# Redesigning a minibinder against sporulation protein YabP

The starting design was a 67-residue minibinder that laid a helix and a short strand against the sporulation protein YabP from Oscillospiraceae. All structures and outcomes described here were computed predictions, untested by experiment.

Target sequence: MEEEKRHFITMENREKLTITEVEDVESFDEEKVVVYTSMGTMTVIGSEFRIHKLNVEDGQLVIEGEIDEIKYSQTRETSNQGGFFSRLFQ

Starting design: PPIEADLYLIVEPDETPDQVVIKAWRIVKEARKRNIIIIRIYLIPKDPSKKFRIPKEGNDLYPEELN

Predicted structure:
């Protein structure tokens, strides 16, 4: 968990949202964006969404529009039983 | 050394610049996994009245609608 802390988001004036470590974009509409990130699926609700840029190296997605809601859903960790549990058996 | 290539992408009449840049981004990422570097992206619109471009500046893709 702490060793893989590379995902973050930055929001300016609720008009510009920067998301890092985007693995794929599930869907993109003017009112709803669903992306898969290294920390889970992220849903952004709002209006007038446009992509400003997408970076192929670091998975940075920059969205412009009006942001109303940001939420994460259904996170799956791939580190076999989680970091805490794995440390107990070392 | 990596193989360099150009990407030609067909654009459907109902696709927005956002949808097209996402498609291009997926392809460029997949190409990189296979040691292929996409240098330029050329769009082939089925509706010629809709002009989309995807300038590529280094690793950044910028969707651009010209109408």
């Amino acid at each position: 968990m702490e060793e893989e802390k590379r995902h973050f988001i930055t929001m300016e004036n609720r008009e510009k949202l920067t998301i890092t470590e985007v693995e794929d974009v599930e869907s993109f509409d003017e009112e709803k964006v669903v992306v898969y990130t290294s920390m889970g699926t992220m849903t952004v609700i709002g209006s007038e969404f446009r992509i400003h840029k997408l970076n192929v190296e670091d998975g940075q997605l920059v969205i412009e529009g009006e942001i109303d809601e940001i939420k994460y859903s259904q996170t799956r960790e791939t580190s076999n039983q989680g970091g805490f549990f794995s440390r107990l058996f070392q | 050394p990596p193989i360099e290539a150009d990407l030609y992408l067909i654009v459907e009449p109902d696709e927005t610049p956002d949808q097209v840049v996402i498609k291009a981004w997926r392809i460029v990422k997949e190409a990189r996994k296979r040691n292929i570097i996409i240098i330029r992206i050329y769009l082939i619109p089925k509706d010629p009245s809709k002009k989309f471009r995807i300038p590529k500046e280094g690793n950044d893709l910028y969707p651009e609608e010209l109408n």

On the binder's first helix, Asp18, Val21 and Ile22 gathered around target Ile51, while Trp25 lay across target Val22, Asp24, Leu54 and Val56. Binder Arg26 formed a salt bridge with target Asp24, and binder Val28, Lys29 and Arg32 met target Val56. A loop and strand, binder Asn59 to Pro63, ran alongside target Ile51 to Glu57. Below, residues belong to the binder unless marked as the target's.

## The helix and outlying loops

Round 1 made I22A, R26Y and R32K. Should these be made together, the prediction ran, recognition of the target would deteriorate sharply. No reliable pose emerged. Ile22 had rested on target Val25, Phe28 and Ile51, and Arg26 had paired with target Asp24, so the loss of both hydrophobic bulk and a complementary charge was a plausible cause.

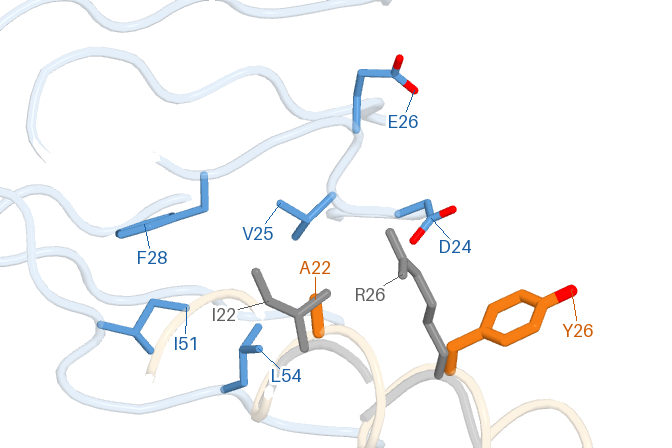
I22A and R26Y laid onto the earlier pose near target Asp24, Val25, Phe28 and Ile51, with old side chains gray, new ones orange and target residues blue. In every panel, a dashed line is a polar contact in that particular model; the discussion ignores those that don't recur across predictions.

In round 2, our model suggested that R32K with R53E greatly hindered recognition. Lys32 exchanged arginine's packing on target Val56 and Glu57 for a salt bridge to that glutamate, while position 53 made no stable contact before or after. Trp25 and Asn59 lost hydrogen bonds to the target backbone, which may have outweighed the new charge pair.

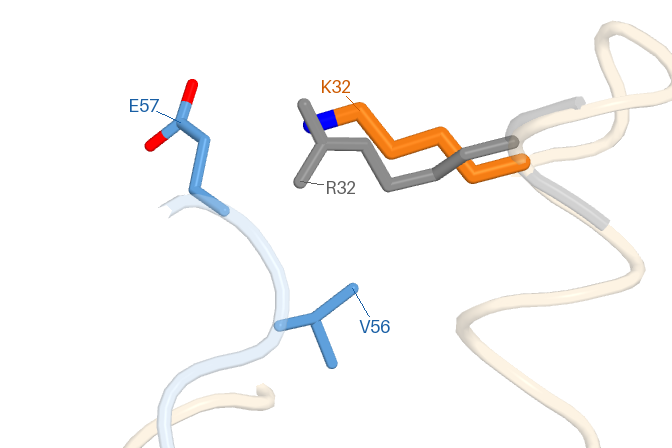
R32K beside target Val56 and Glu57.

It was P1G, D14K and Q19E that round 3 examined, and predicted binding improved. None of these positions, two in loops and one on the helix, held a lasting contact with the target in either design, so the contacts did not explain the gain. All three substitutions were carried forward in the new running best.

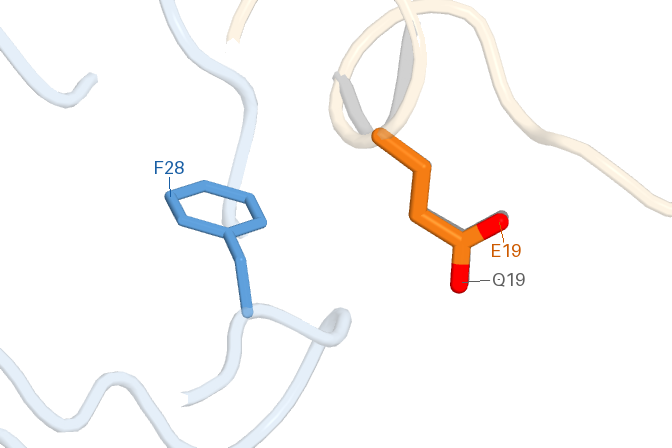
Q19E shown with target Phe28.

## The strand and the neighbouring helix face

For the N59R and Y62W variant of round 4, predicted affinity fell far below the running best. Asn59 had hydrogen-bonded to target Val56 and Glu57. Arg59 instead bonded to the backbone of target Ile51, close to the like charge of target Arg50. Trp62 only grazed target Leu54, where tyrosine had leaned on target Lys53. New hydrogen bonds from Gly58 and Asp60 to target His52 suggested that the strand had slipped out of register.

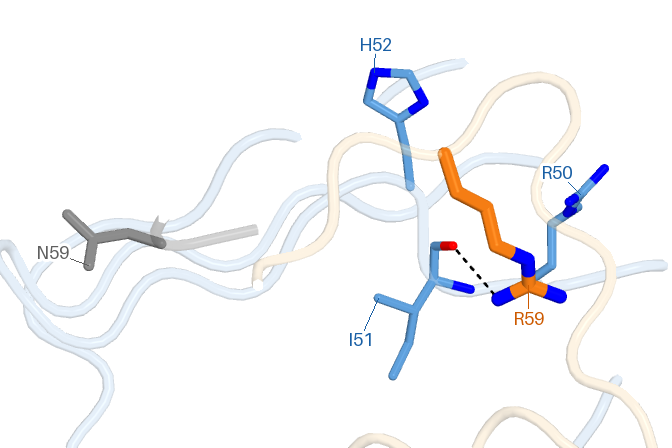
N59R near target Arg50, Ile51 and His52, with the old binder laid onto the new pose.

Round 5 made K29L, L61M and Y62P, and the computed binding call was much weaker than the running best. The complex could not be placed with confidence. Lys29 had hydrogen-bonded to the backbone of target Glu23, which a leucine side chain cannot do. Proline suits strands poorly and may have disturbed the adjacent backbone pairing of position 61 with target Leu54.

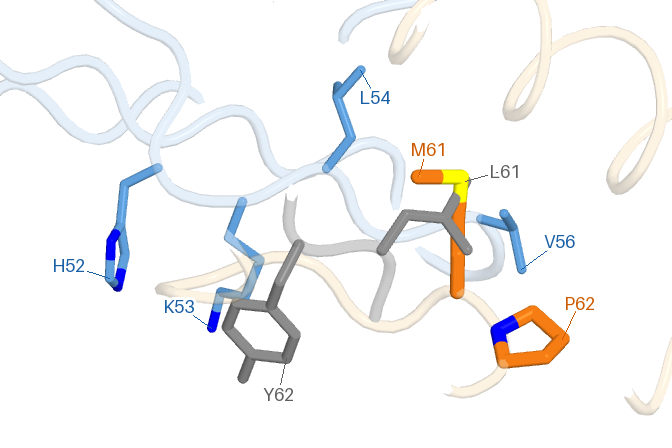
L61M and Y62P laid onto the earlier pose near target Lys53, Leu54 and Val56.

Should D18Q and L61S be made, as in round 6, recognition was expected to deteriorate severely. The pose was uncertain. Asp18 had sat against target Phe28 and Arg50 and hydrogen-bonded to the backbone of target Ile51. Glutamine's extra length may have spoiled that fit, while serine removed the hydrophobic side chain that had met target Val56.

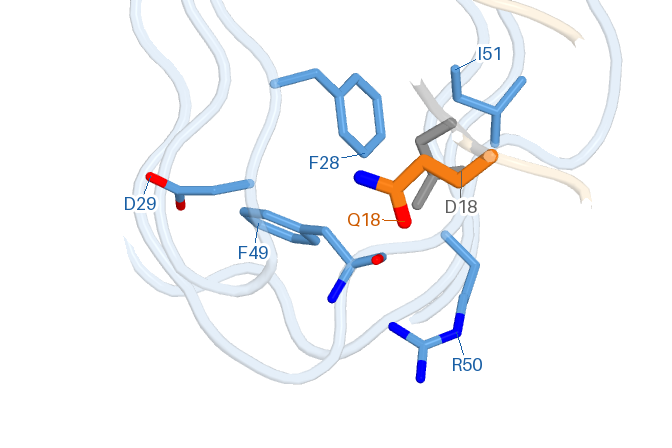
D18Q with target Phe28, Arg50 and Ile51.

Our model suggested that R26Y and K29N, in round 7, strongly hindered recognition. Tyr26 kept neither arginine's salt bridge to target Asp24 nor its hydrogen bond to the backbone of target Val25. Asn29 lost lysine's bond to target Glu23 and merely brushed target Val56. Long, positive side chains seemed better suited to this acidic edge.

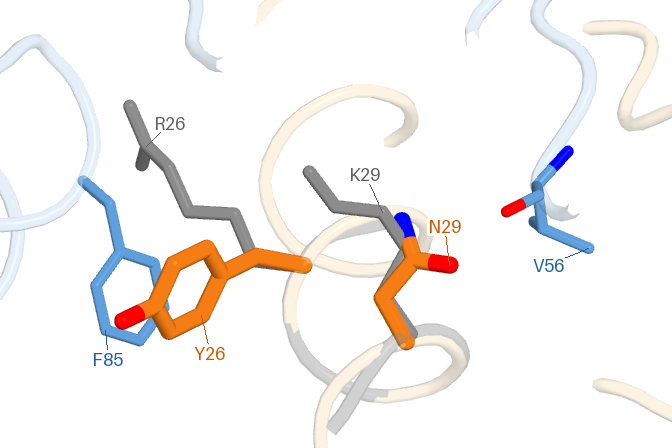
R26Y and K29N with target Val56 and Phe85, the old binder laid onto the new pose.

## Around target Ile51

It was V21L and P63A that round 8 tested, and modelled binding improved. In the running best, Val21 had touched target Ile51 and Leu54, whereas Leu21 touched only the former. Ala63 gave up proline's contact with target Ile51, and Leu61 came away from target Val56. These losses did not account for the gain, although leucine's greater preference for helices may have helped. Both substitutions joined the running best.

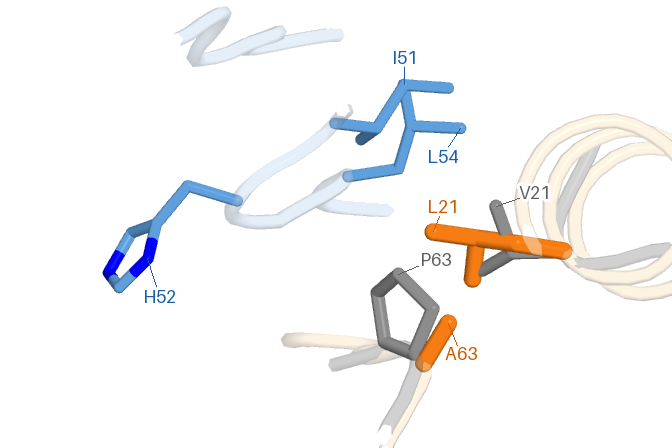
V21L and P63A near target Ile51, His52 and Leu54.

For the D18E, L61Q and E65R variant of round 9, predicted affinity fell steeply, and no dependable pose was found. Glutamate kept the charge of Asp18 but, like glutamine earlier, added length. Position 61 again became polar, and Arg65 put a positive charge where glutamate had skimmed target Arg50. Any of these could have contributed.

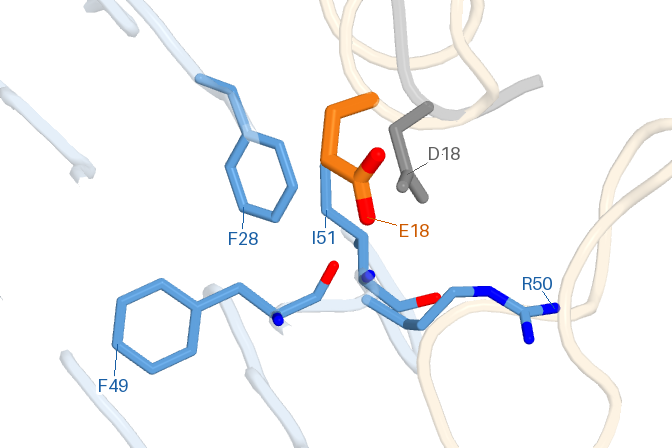
D18E laid onto the earlier pose near target Phe28, Arg50 and Ile51.

Round 10 brought L21F and R26G, with binding predicted to be greatly weakened. Phe21 extended leucine's contact with target Ile51 to target Lys53 and Leu54, and Ala63 gained a backbone hydrogen bond to target His52. Gly26, however, lost the salt bridge to target Asp24 and only glanced off target Phe85. That loss, or glycine's tendency to loosen helices, may have outweighed the added packing.

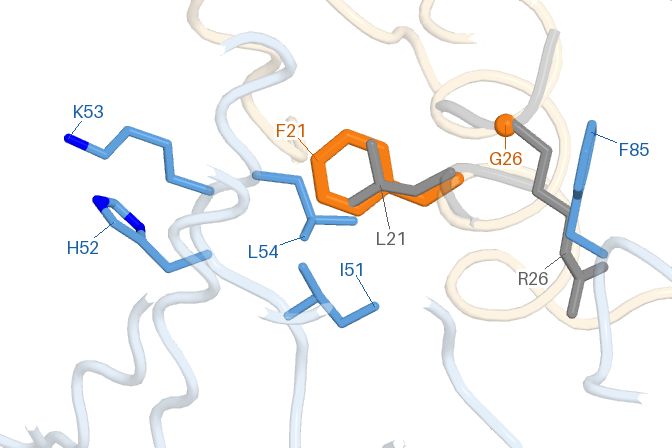
L21F and R26G with target Ile51, Lys53, Leu54 and Phe85, the old binder laid onto the new pose.

Should L21A and L61F be combined, as in round 11, recognition was predicted to deteriorate markedly. Phe61 kept the backbone bond to target Leu54 and added packing against target Leu54 and Val56. Ala21 no longer reached target Ile51, however, and Trp25 and Tyr62 lost contact with target Val22 and Lys53, respectively. Alanine may have been too small, or the new ring may have displaced its neighbours.

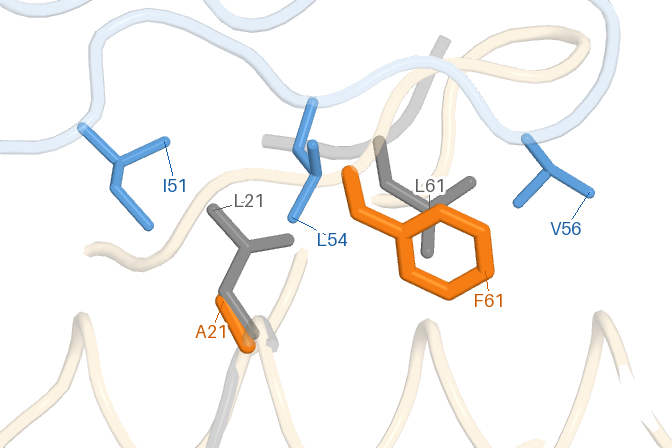
L21A and L61F near target Ile51, Leu54 and Val56.

## Along target Lys53 and Leu54

In round 12, our model suggested that E19S, D60R and L61F severely hindered recognition. Position 19 remained without a stable contact. Asp60 had formed a salt bridge with target Lys53 and a hydrogen bond with target Asn55. Arg60 lost both and set a positive charge beside that lysine, probably causing repulsion. Phe61 made only faint contacts, and its backbone bond to target Leu54 was gone.

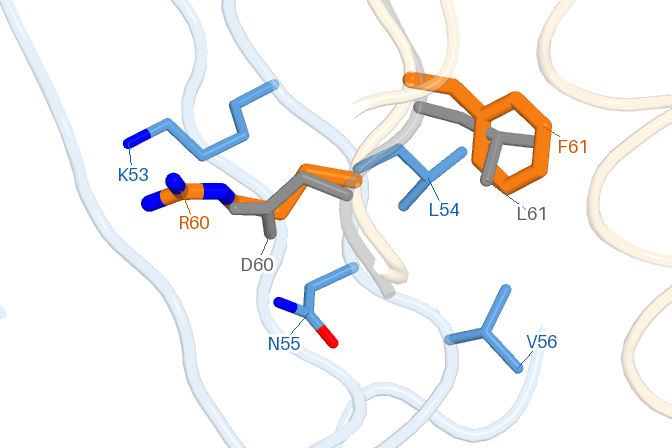
D60R and L61F beside target Lys53, Leu54, Asn55 and Val56.

It was L61P and Y62I that came in round 13, and predicted binding became far worse. No trustworthy pose resulted. Proline lacks a backbone amide hydrogen and probably disrupted the pairing that Leu61 had made with target Leu54. The effect of removing Tyr62 from target Lys53 could not be judged separately.

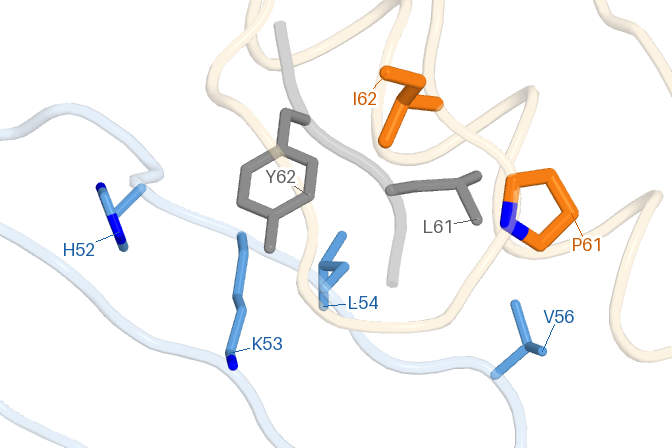
L61P and Y62I laid onto the earlier pose near target His52, Lys53 and Leu54.

## Around target Asp24 and Val56

For the E19I, R26P and L61Y variant of round 14, computed affinity fell a long way. Ile19 gained contact with target Phe28, and Tyr61 kept the strand pairing while touching target Val56. Pro26 lost arginine's bonds to target Asp24 and Val25 and may have distorted the helix, since neighbouring Trp25 also lost its hydrogen bond to target Asn55.

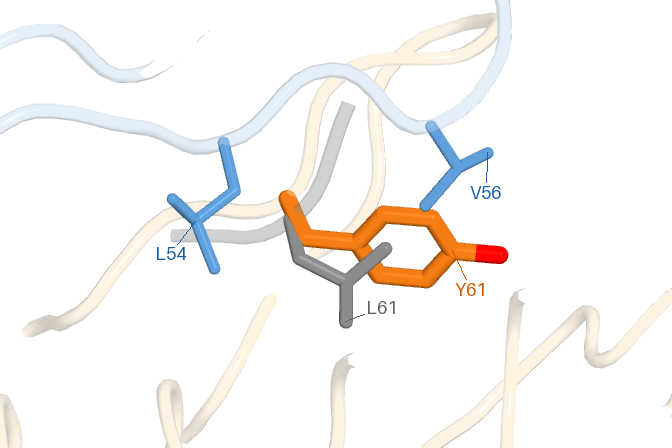
L61Y beside target Leu54 and Val56.

Round 15 made R26K and R32T, and the predicted binding call was about unchanged. Lys26 preserved the salt bridge to target Asp24 without arginine's bond to target Val25, suggesting that charge mattered most there. Thr32 lost contact with target Val56, while Leu61 regained it. Neither substitution was carried forward.

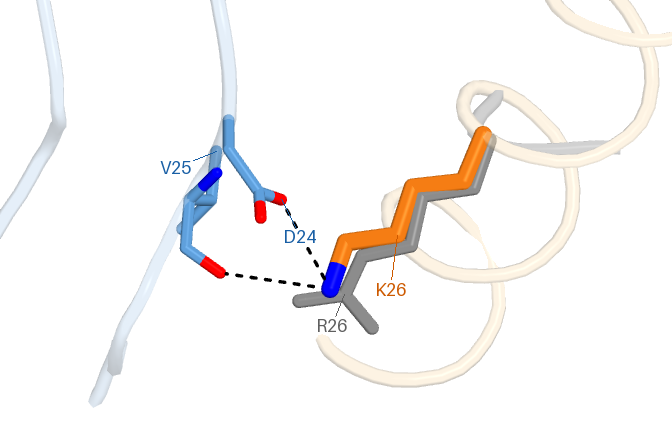
R26K beside target Asp24 and Val25.

Should V28W and D60Y be made, as in round 16, recognition was expected to deteriorate greatly. Trp28 covered target Glu57 as well as Val56, but Lys29, Arg32 and Asn59 all lost their packing on that valine, perhaps through crowding. Tyr60 lay against target Lys53 and Asn55 and hydrogen-bonded to target Gln60, but could not reproduce aspartate's salt bridge.

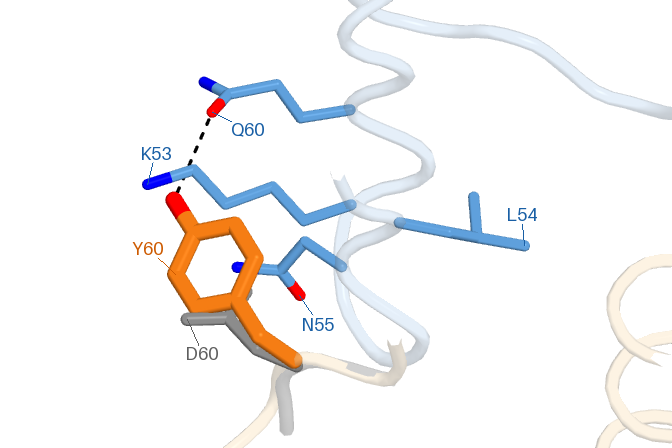
D60Y with target Lys53, Asn55 and Gln60.

## The whole interface

The best design overall came from round 8 and carried P1G, D14K, Q19E, V21L and P63A. It was predicted to bind better than the starting design, and its interface was modelled with confidence.

Final design: GPIEADLYLIVEPKETPDEVLIKAWRIVKEARKRNIIIIRIYLIPKDPSKKFRIPKEGNDLYAEELN

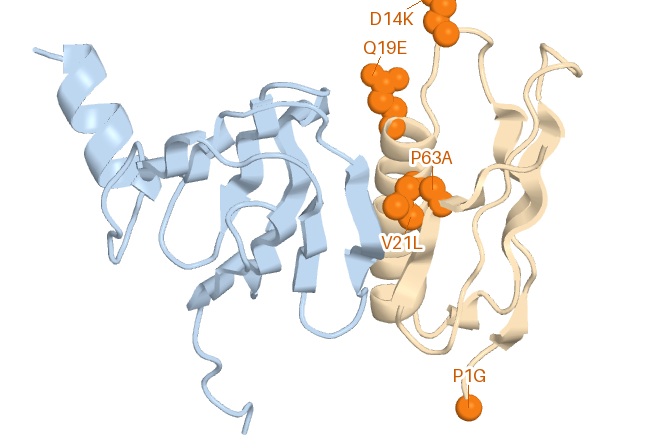
The final complex, with the target pale blue, the binder pale orange and side chains that differ from the start as orange spheres.

The predictions favored a hydrophobic helix face, with Leu21 and Ile22 on target Ile51, and Trp25 and a compact Val28 on target Val56. Around it they favored a short aspartate at position 18, arginine or lysine at 26 opposite target Asp24, and Lys29 reaching target Glu23. On the loop and strand they favored Asn59 and Leu61 pairing with the target backbone, and Asp60 and Tyr62 meeting target Lys53.

Designs fared poorly in the predictions when they lost the complementary charge at 26 or 60, replaced Leu61, or put proline at 26, 61 or 62, and extra aromatic packing did not rescue them. Because substitutions always came in groups, each preference at a single position remained an inference.